# Designing a minibinder for BRISC and BRCA1-A complex member 2

A lone tryptophan, set in a strand between a methionine and a lysine, is the most distinctive residue at this site on BRISC and BRCA1-A complex member 2. The design facing it was an 80-residue minibinder. All structures and binding changes here were computed by a predictive model, and none was measured.

Target sequence: MFSALGGSSALHIPAFPSGGCLIDYVPQVCQLLTNKVQYVIQGYHKRREYIAAFLSHFGTGVVEYDAEGFTKLTLLLMWKDFCFLVHIDLPLYFPRDQPTLTFQSVYHFTNSGQLYSQAQKNYPYSPRWDGNEMAKRAKAYFKTFVPQFQEAAFANGKL

Starting binder: QIIRRRWRLATTDADGRTHVYVFEFEIDPNAPRSERRLRPSGEDNDALDPRARYLLERFEARALKIFDAIADGDDELLDQ

The predicted pose of the binder on its target:
């Protein structure tokens, strides 16, 4: 009996406990799978809401986004005469997990030949904000952070 | 006063290779918007896959809006 369930580890299913009953095990596994599926579905809808709000707030400033899983979008913006890209990575467990904002220069290279960039994970964020609030807060953060990014890009990058 | 800028866009293909495209922008702020043009340079765009070509076209369209804003004396474009 238990060997027929030998694929449990490949799906992150807990192993059948020694001395357990199948009547207890099967409903527990079904509930774990149901909860996981529901959580993934909720994350998908929240990511879609986020990207829809960014499209509304930034318009053509959104130059690309993942239309399948809504896992990523890219902005091209200007602030105080400085143009920059922001790559936003939305994690699988969004909004619990905070998106990563990667600021990238359209001017400066590193010594390795890559465009100068900085990833930010510690910006003002609440998982309770809806997509419109997240877009407003992101715009405010760009205005605050981009001057620091610009200074770092000129100091550490090459034209 | 002709506005000239050189921008770079990096993309990564399925093999993990990074390709860098150079866009040179030359805009006469005294010319009508209908006459403003971008002068893309870099690798041969005819050899690009359709996904890469689409991304480059969207970058060019957005870049033109930014340079129109610069030509009109604006120093920011965070929406629209």

In the starting model, the binder's first strand met target V106 and Y107, its helix lay across target V63, L76 and M78, and its tail ran alongside the tryptophan, target W79. Each round edited the running best, initially this starting design.

## The helix, the first strand and the tail

Round 1 combined R62K in the helix with E76D in the tail, and the predicted affinity came out even with the running best. Lysine still reached target T60 and V63 but gave up arginine's contacts with target G61 and L76, while the aspartate stayed against target W79. New salt bridges elsewhere, including binder R5 to target D81, may have offset the losses. Neither edit was kept.

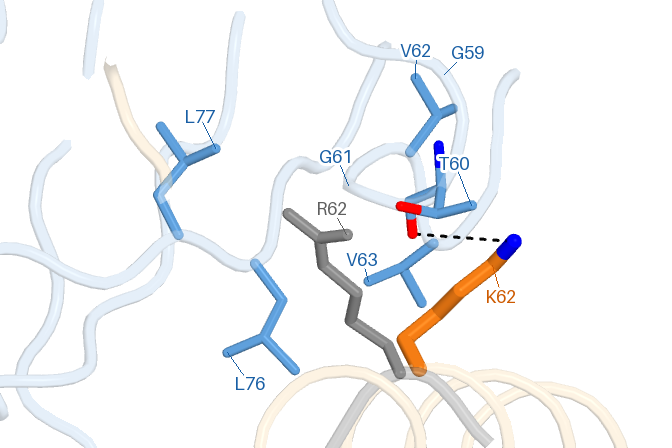
R62K near target T60, V63 and L76, with the old side chain gray, the new one orange and target residues blue. Each close-up shows one of several predicted models, with close polar atoms joined by dashes; the text goes by what most predictions agree on, which may be fewer bonds.

In round 2, the modeled complex suggested that R6N, in the first strand, left binding about the same. Arginine and asparagine both only grazed target V106 and Y107, so there was probably little to gain or lose. The arginine stayed.

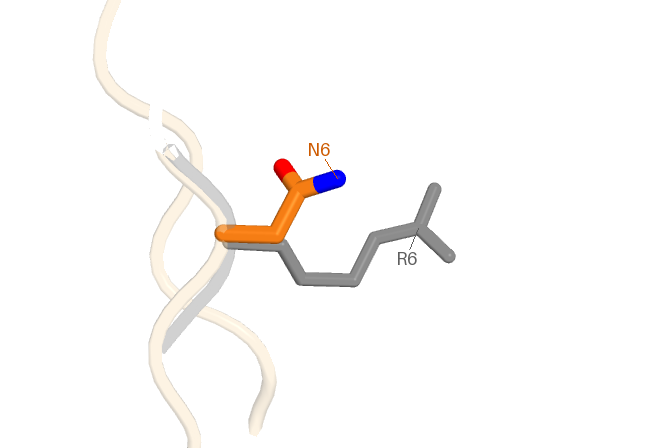
R6N, with no target residue near enough to be drawn.

Round 3 tried D75L in the tail, which proved strongly affinity-reducing in the prediction. The aspartate had rested against target K80 and D81, with backbone hydrogen bonds to both. With leucine, the model could not place the binder reliably. A greasy side chain may be a poor fit beside this charged turn.

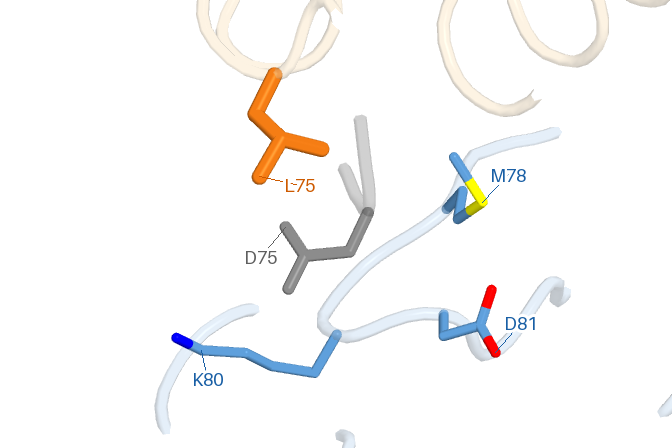
D75L overlaid on the earlier pose, beside target M78, K80 and D81.

Round 4 paired I70F in the helix with D75Y, and predicted affinity declined steeply from the running best. Phenylalanine kept isoleucine's contact with target M78 and also reached target D81. Tyrosine preserved the backbone bonds but no longer leaned on target K80, and binder K65 and Q80 both let go of target T60. The rings may have crowded this corner, though neither was tested alone.

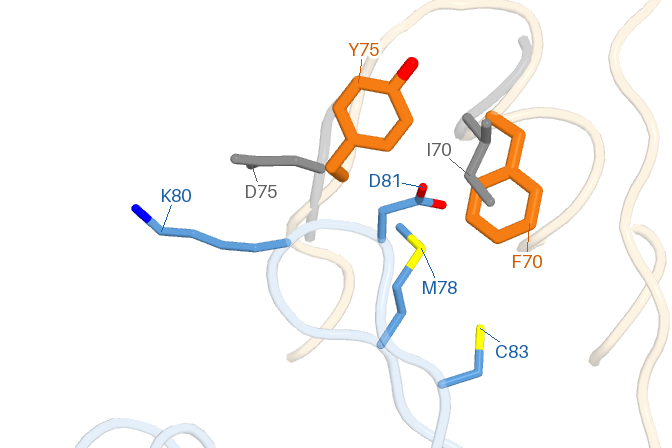
D75Y and I70F among target M78, K80, D81 and C83.

Round 5 put W7R and T11V into the first strand, and the computed affinity fell far behind. The binder's tryptophan had covered target L76, C83, V106 and Y107, whereas T11 had no lasting contact. The variant gave no trustworthy complex. Burying a charge in that largely nonpolar patch seems the likelier cause, but T11V cannot be excluded.

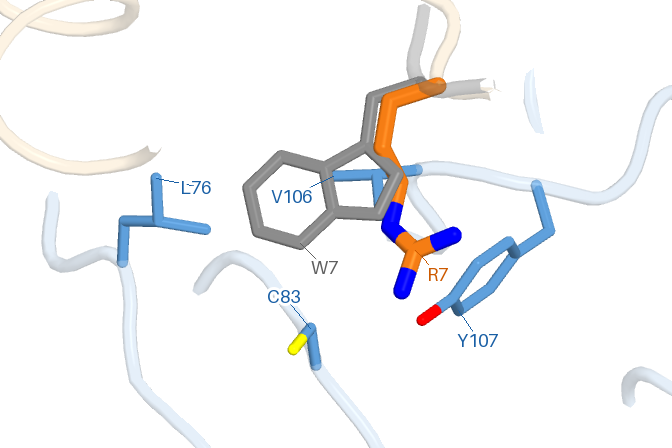
W7R superimposed on the earlier pose, facing target L76, C83, V106 and Y107.

For round 6, modeling indicated that R58N in the helix did not appreciably change binding. Arginine had hydrogen-bonded to the backbone of target V62 and V63. Asparagine retained the bond to V63 and still lay against it, which apparently sufficed. The edit was not adopted.

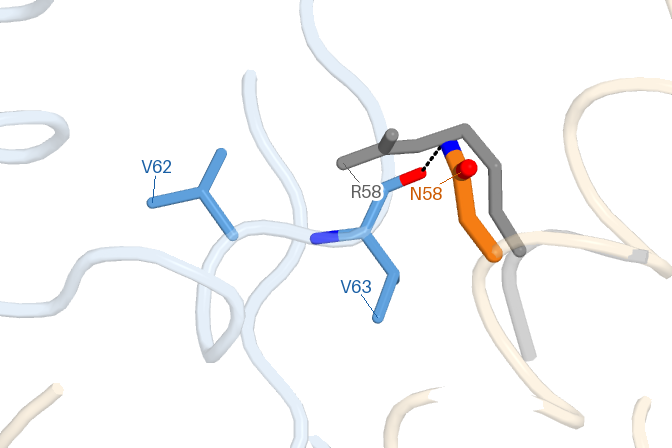
R58N next to target V62 and V63.

## Around target M78 and the neighboring strands

Round 7 tested I70Y, and the prediction classed it as affinity-reducing. Isoleucine had sat against target M78, but tyrosine left it for target D81. New salt bridges from binder R5 and E76 did not make up the difference. Losing a snug hydrophobic partner for the methionine plausibly explains the drop.

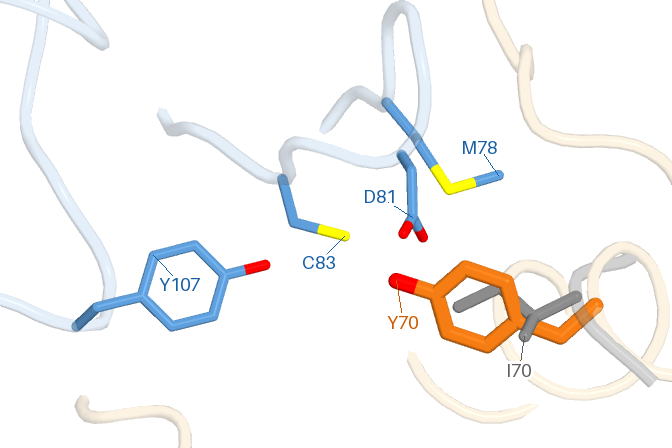
I70Y with target M78, D81, C83 and Y107.

Round 8 brought W7M together with D75T, and predicted affinity improved on the running best. Methionine touched target C83 and V106, a smaller footprint than tryptophan's. Threonine kept the aspartate's contacts with target K80 and D81, backbone bonds included. It may have helped to remove a negative charge beside target D81 while staying small and polar, but the credit cannot be divided. Both edits were carried forward.

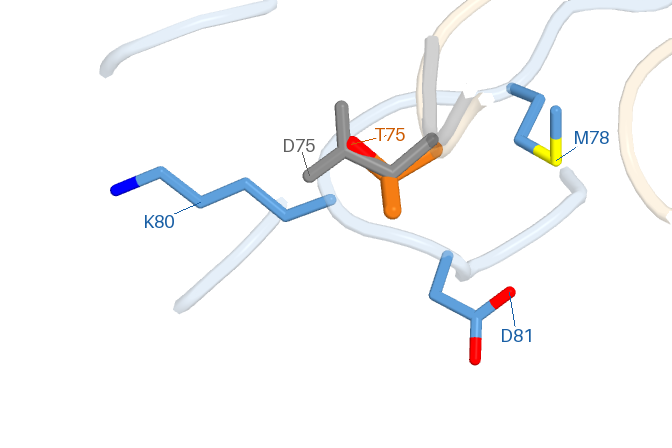
D75T beside target M78, K80 and D81.

In round 9, with R58M in the helix and L77K in the tail, the expected affinity came out far behind. No reliable binding arrangement emerged. Methionine could not supply the side-chain hydrogen bonds that arginine or asparagine had offered the target backbone, and lysine put a charge where binder L77 had nestled against target M78. Either could have done the damage.

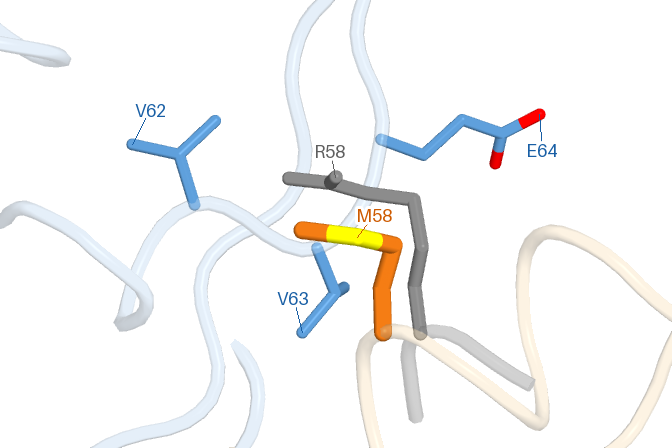
R58M placed on the earlier pose, near target V62, V63 and E64.

Round 10 made the adjacent helix edits R62H and A63G, which the model suggested would greatly loosen binding. The arginine had spanned target T60, G61, V63 and L76, while the alanine only brushed target L76. The variant could not be positioned with confidence. Histidine lacks the reach of arginine or lysine, and glycine tends to destabilize helices, so both are suspects.

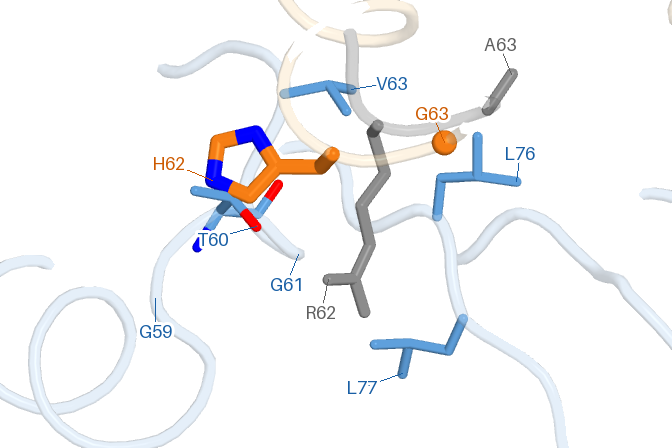
R62H and A63G overlaid on the earlier pose, with target T60, G61, V63 and L76.

Round 11 joined E24D in the second strand to I70L, and the pair was predicted to enhance affinity. Position 24 had no persistent target contact before or after. Leucine lay against target M78 as isoleucine had, while binder L55 gained target V63 and binder L78 gained target K139. Leucine's stronger helix preference might have helped, though it was not isolated. Both edits entered the running best.

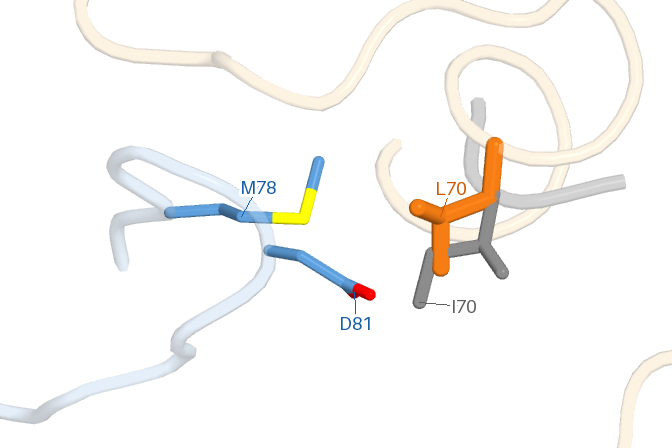
I70L alongside target M78 and D81.

## The hydrophobic face and its rim

Round 12 combined R8A in the first strand with F59Y in the helix, and computed affinity declined. Alanine kept the backbone pairing with target V106 and contact with target F109 and L115, but lost arginine's hydrogen bond to the backbone of target Y107. Phenylalanine had nestled among target L76, L85 and V106, whereas tyrosine shifted to target V63 and E64, hydrogen-bonding to the latter. That bond was probably poor payment for the lost burial.

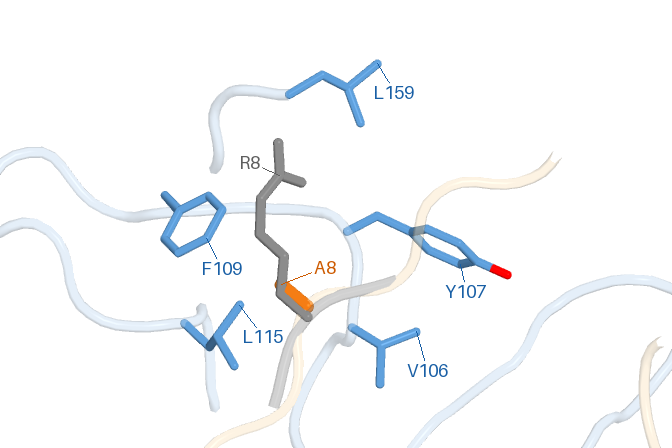
R8A near target V106, Y107, F109 and L115.

Round 13 tried R58Y with Q80L at the tail's tip, and the predicted affinity came out far behind the running best. The arginine had bonded to the backbone of target V62, and the glutamine to that of target S56. No dependable complex was found. Losing either polar anchor, or adding the ring's bulk, could account for this.

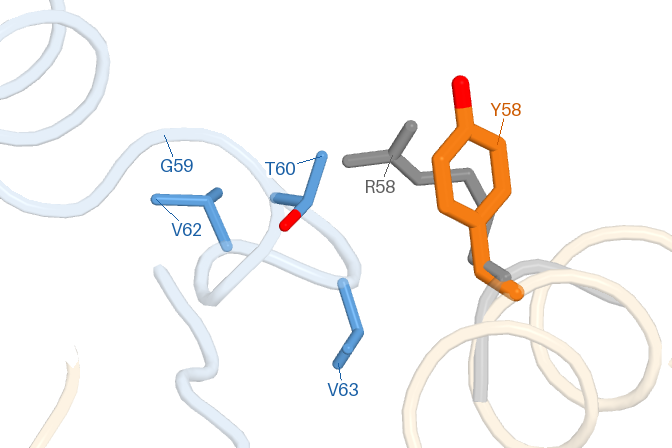
R58Y set onto the earlier pose, by target G59, T60, V62 and V63.

In round 14, the model suggested that I66Y in the helix with L78W in the tail weakened binding greatly. Tyrosine kept target M78 and C83 but traded isoleucine's contact with target L76 for a hydrogen bond to target D81. Tryptophan retained leucine's partners and added target F84, F142 and V146. Meanwhile binder T75 lost its side-chain contact with target K80 and came away from target D81. The extra bulk may have pried the tail out of place.

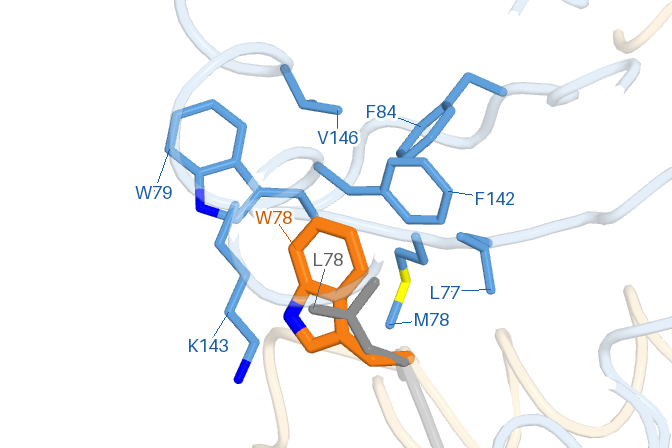
L78W among target L77, W79, F84, F142, K143 and V146.

Round 15 introduced R58D and K65H in the helix, a strongly affinity-reducing pair by the prediction. Histidine extended lysine's contact with target T60 to target G61 and L76. Aspartate, however, lost arginine's hold on target V62 and V63, and binder L55 and V20 also slipped off the target. Unlike asparagine, aspartate cannot donate a hydrogen bond to a backbone carbonyl, which may explain it, though K65H could have contributed.

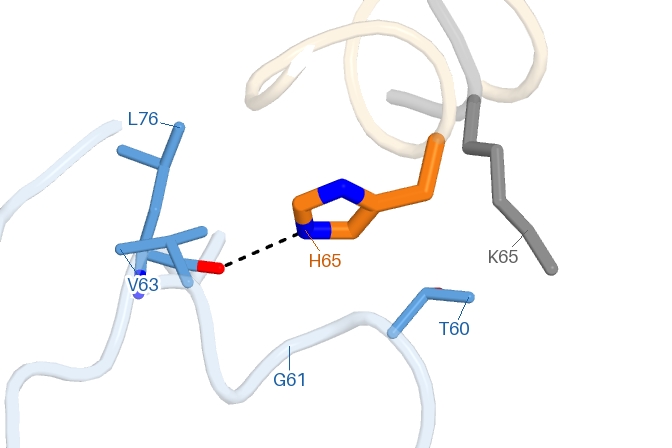
K65H with target T60, G61, V63 and L76.

## The two flanks, at target F109 and W79

Round 16 made the single edit V20I in the second strand, and predicted affinity rose above the running best. Valine and isoleucine both touched target F109, so no new partner explains the gain. The extra carbon probably fitted more closely against the ring while preserving the β-branching that suits a strand. The edit was kept.

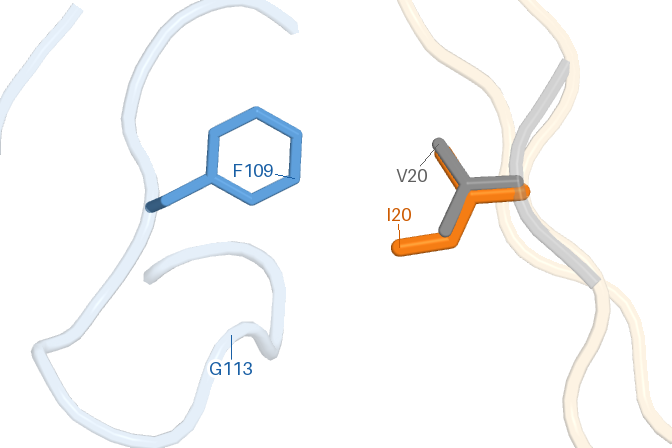
V20I near target F109 and G113.

Round 17 paired M7Y with L78T, and the computed affinity fell far behind. Methionine had by then been touching target L76, C83 and V106, and leucine target L77, W79, K139 and K143. The model found no convincing placement for the variant. Threonine would cover less of the tail's nonpolar seat, and tyrosine would bring a hydroxyl into a greasy patch, but their effects cannot be separated.

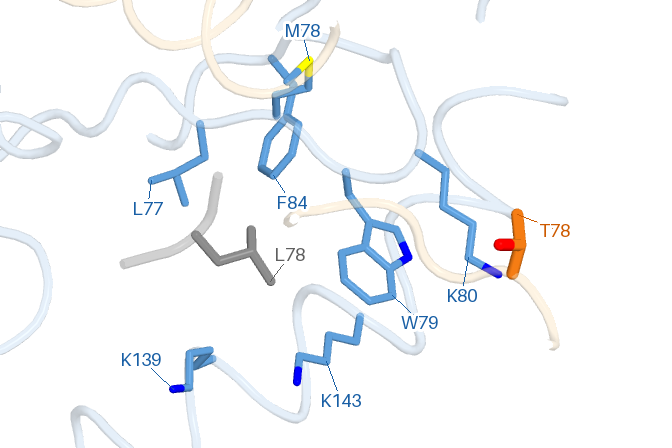
L78T superimposed on the earlier pose, near target L77, W79, K139 and K143.

In round 18, modeling suggested that R8A with E76D loosened binding. Alanine again lost the bond to the backbone of target Y107, and binder L55 left target V63. The aspartate stayed against target W79 and added a bond to the backbone of target K80. Because both R8A variants fell back, while E76D had been part of a neutral pair, the missing arginine is the likelier cause.

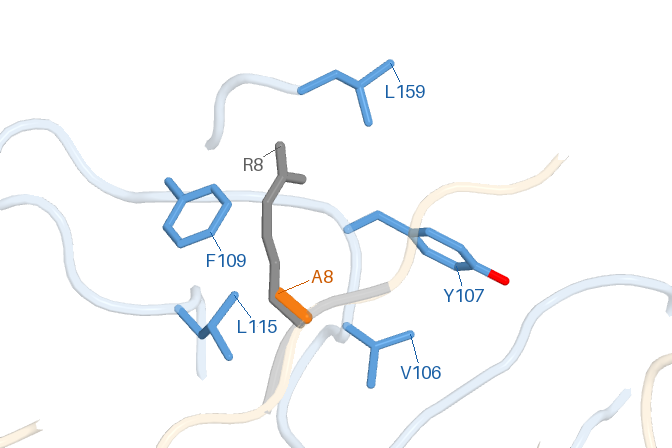
R8A beside target V106, Y107, F109 and L115.

## What the target wants

The best design came from round 16 and carried W7M, V20I, E24D, I70L and D75T. It was predicted to bind far better than the start, with a confidently modeled interface.

Final binder: QIIRRRMRLATTDADGRTHIYVFDFEIDPNAPRSERRLRPSGEDNDALDPRARYLLERFEARALKIFDALADGDTELLDQ

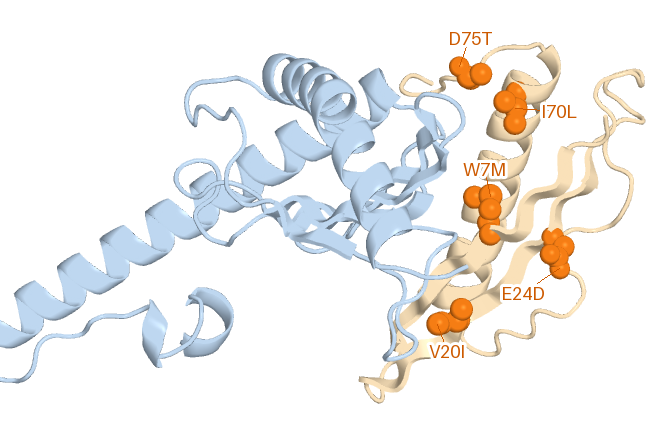
The whole final complex, with the target pale blue, the binder pale orange and side chains changed from the start as orange spheres.

The predictions favored a hydrophobic center, with binder M7, F59 and I66 gathered around target L76, and an aliphatic residue at binder position 70 against target M78. On the flanks, they favored binder I20 against target F109 and binder L78 beside target W79. Binder L77 and a small polar residue at binder position 75 held the tail to the target through backbone hydrogen bonds.

At the rim, the models favored hydrogen-bond donors: arginine at binder position 8, arginine or asparagine at 58, and a long basic side chain at 62. Salt bridges from binder R5, R51 and D79 to target D81, E64 and K139 completed the interface.

The predictions argued against leucine at binder position 75 and tyrosine at 70. More tentatively, since these edits came in pairs, they disfavored charge at 7 or 77, an acid at 58, and new aromatic rings along the helix and tail, where extra contacts did not translate into better predicted binding.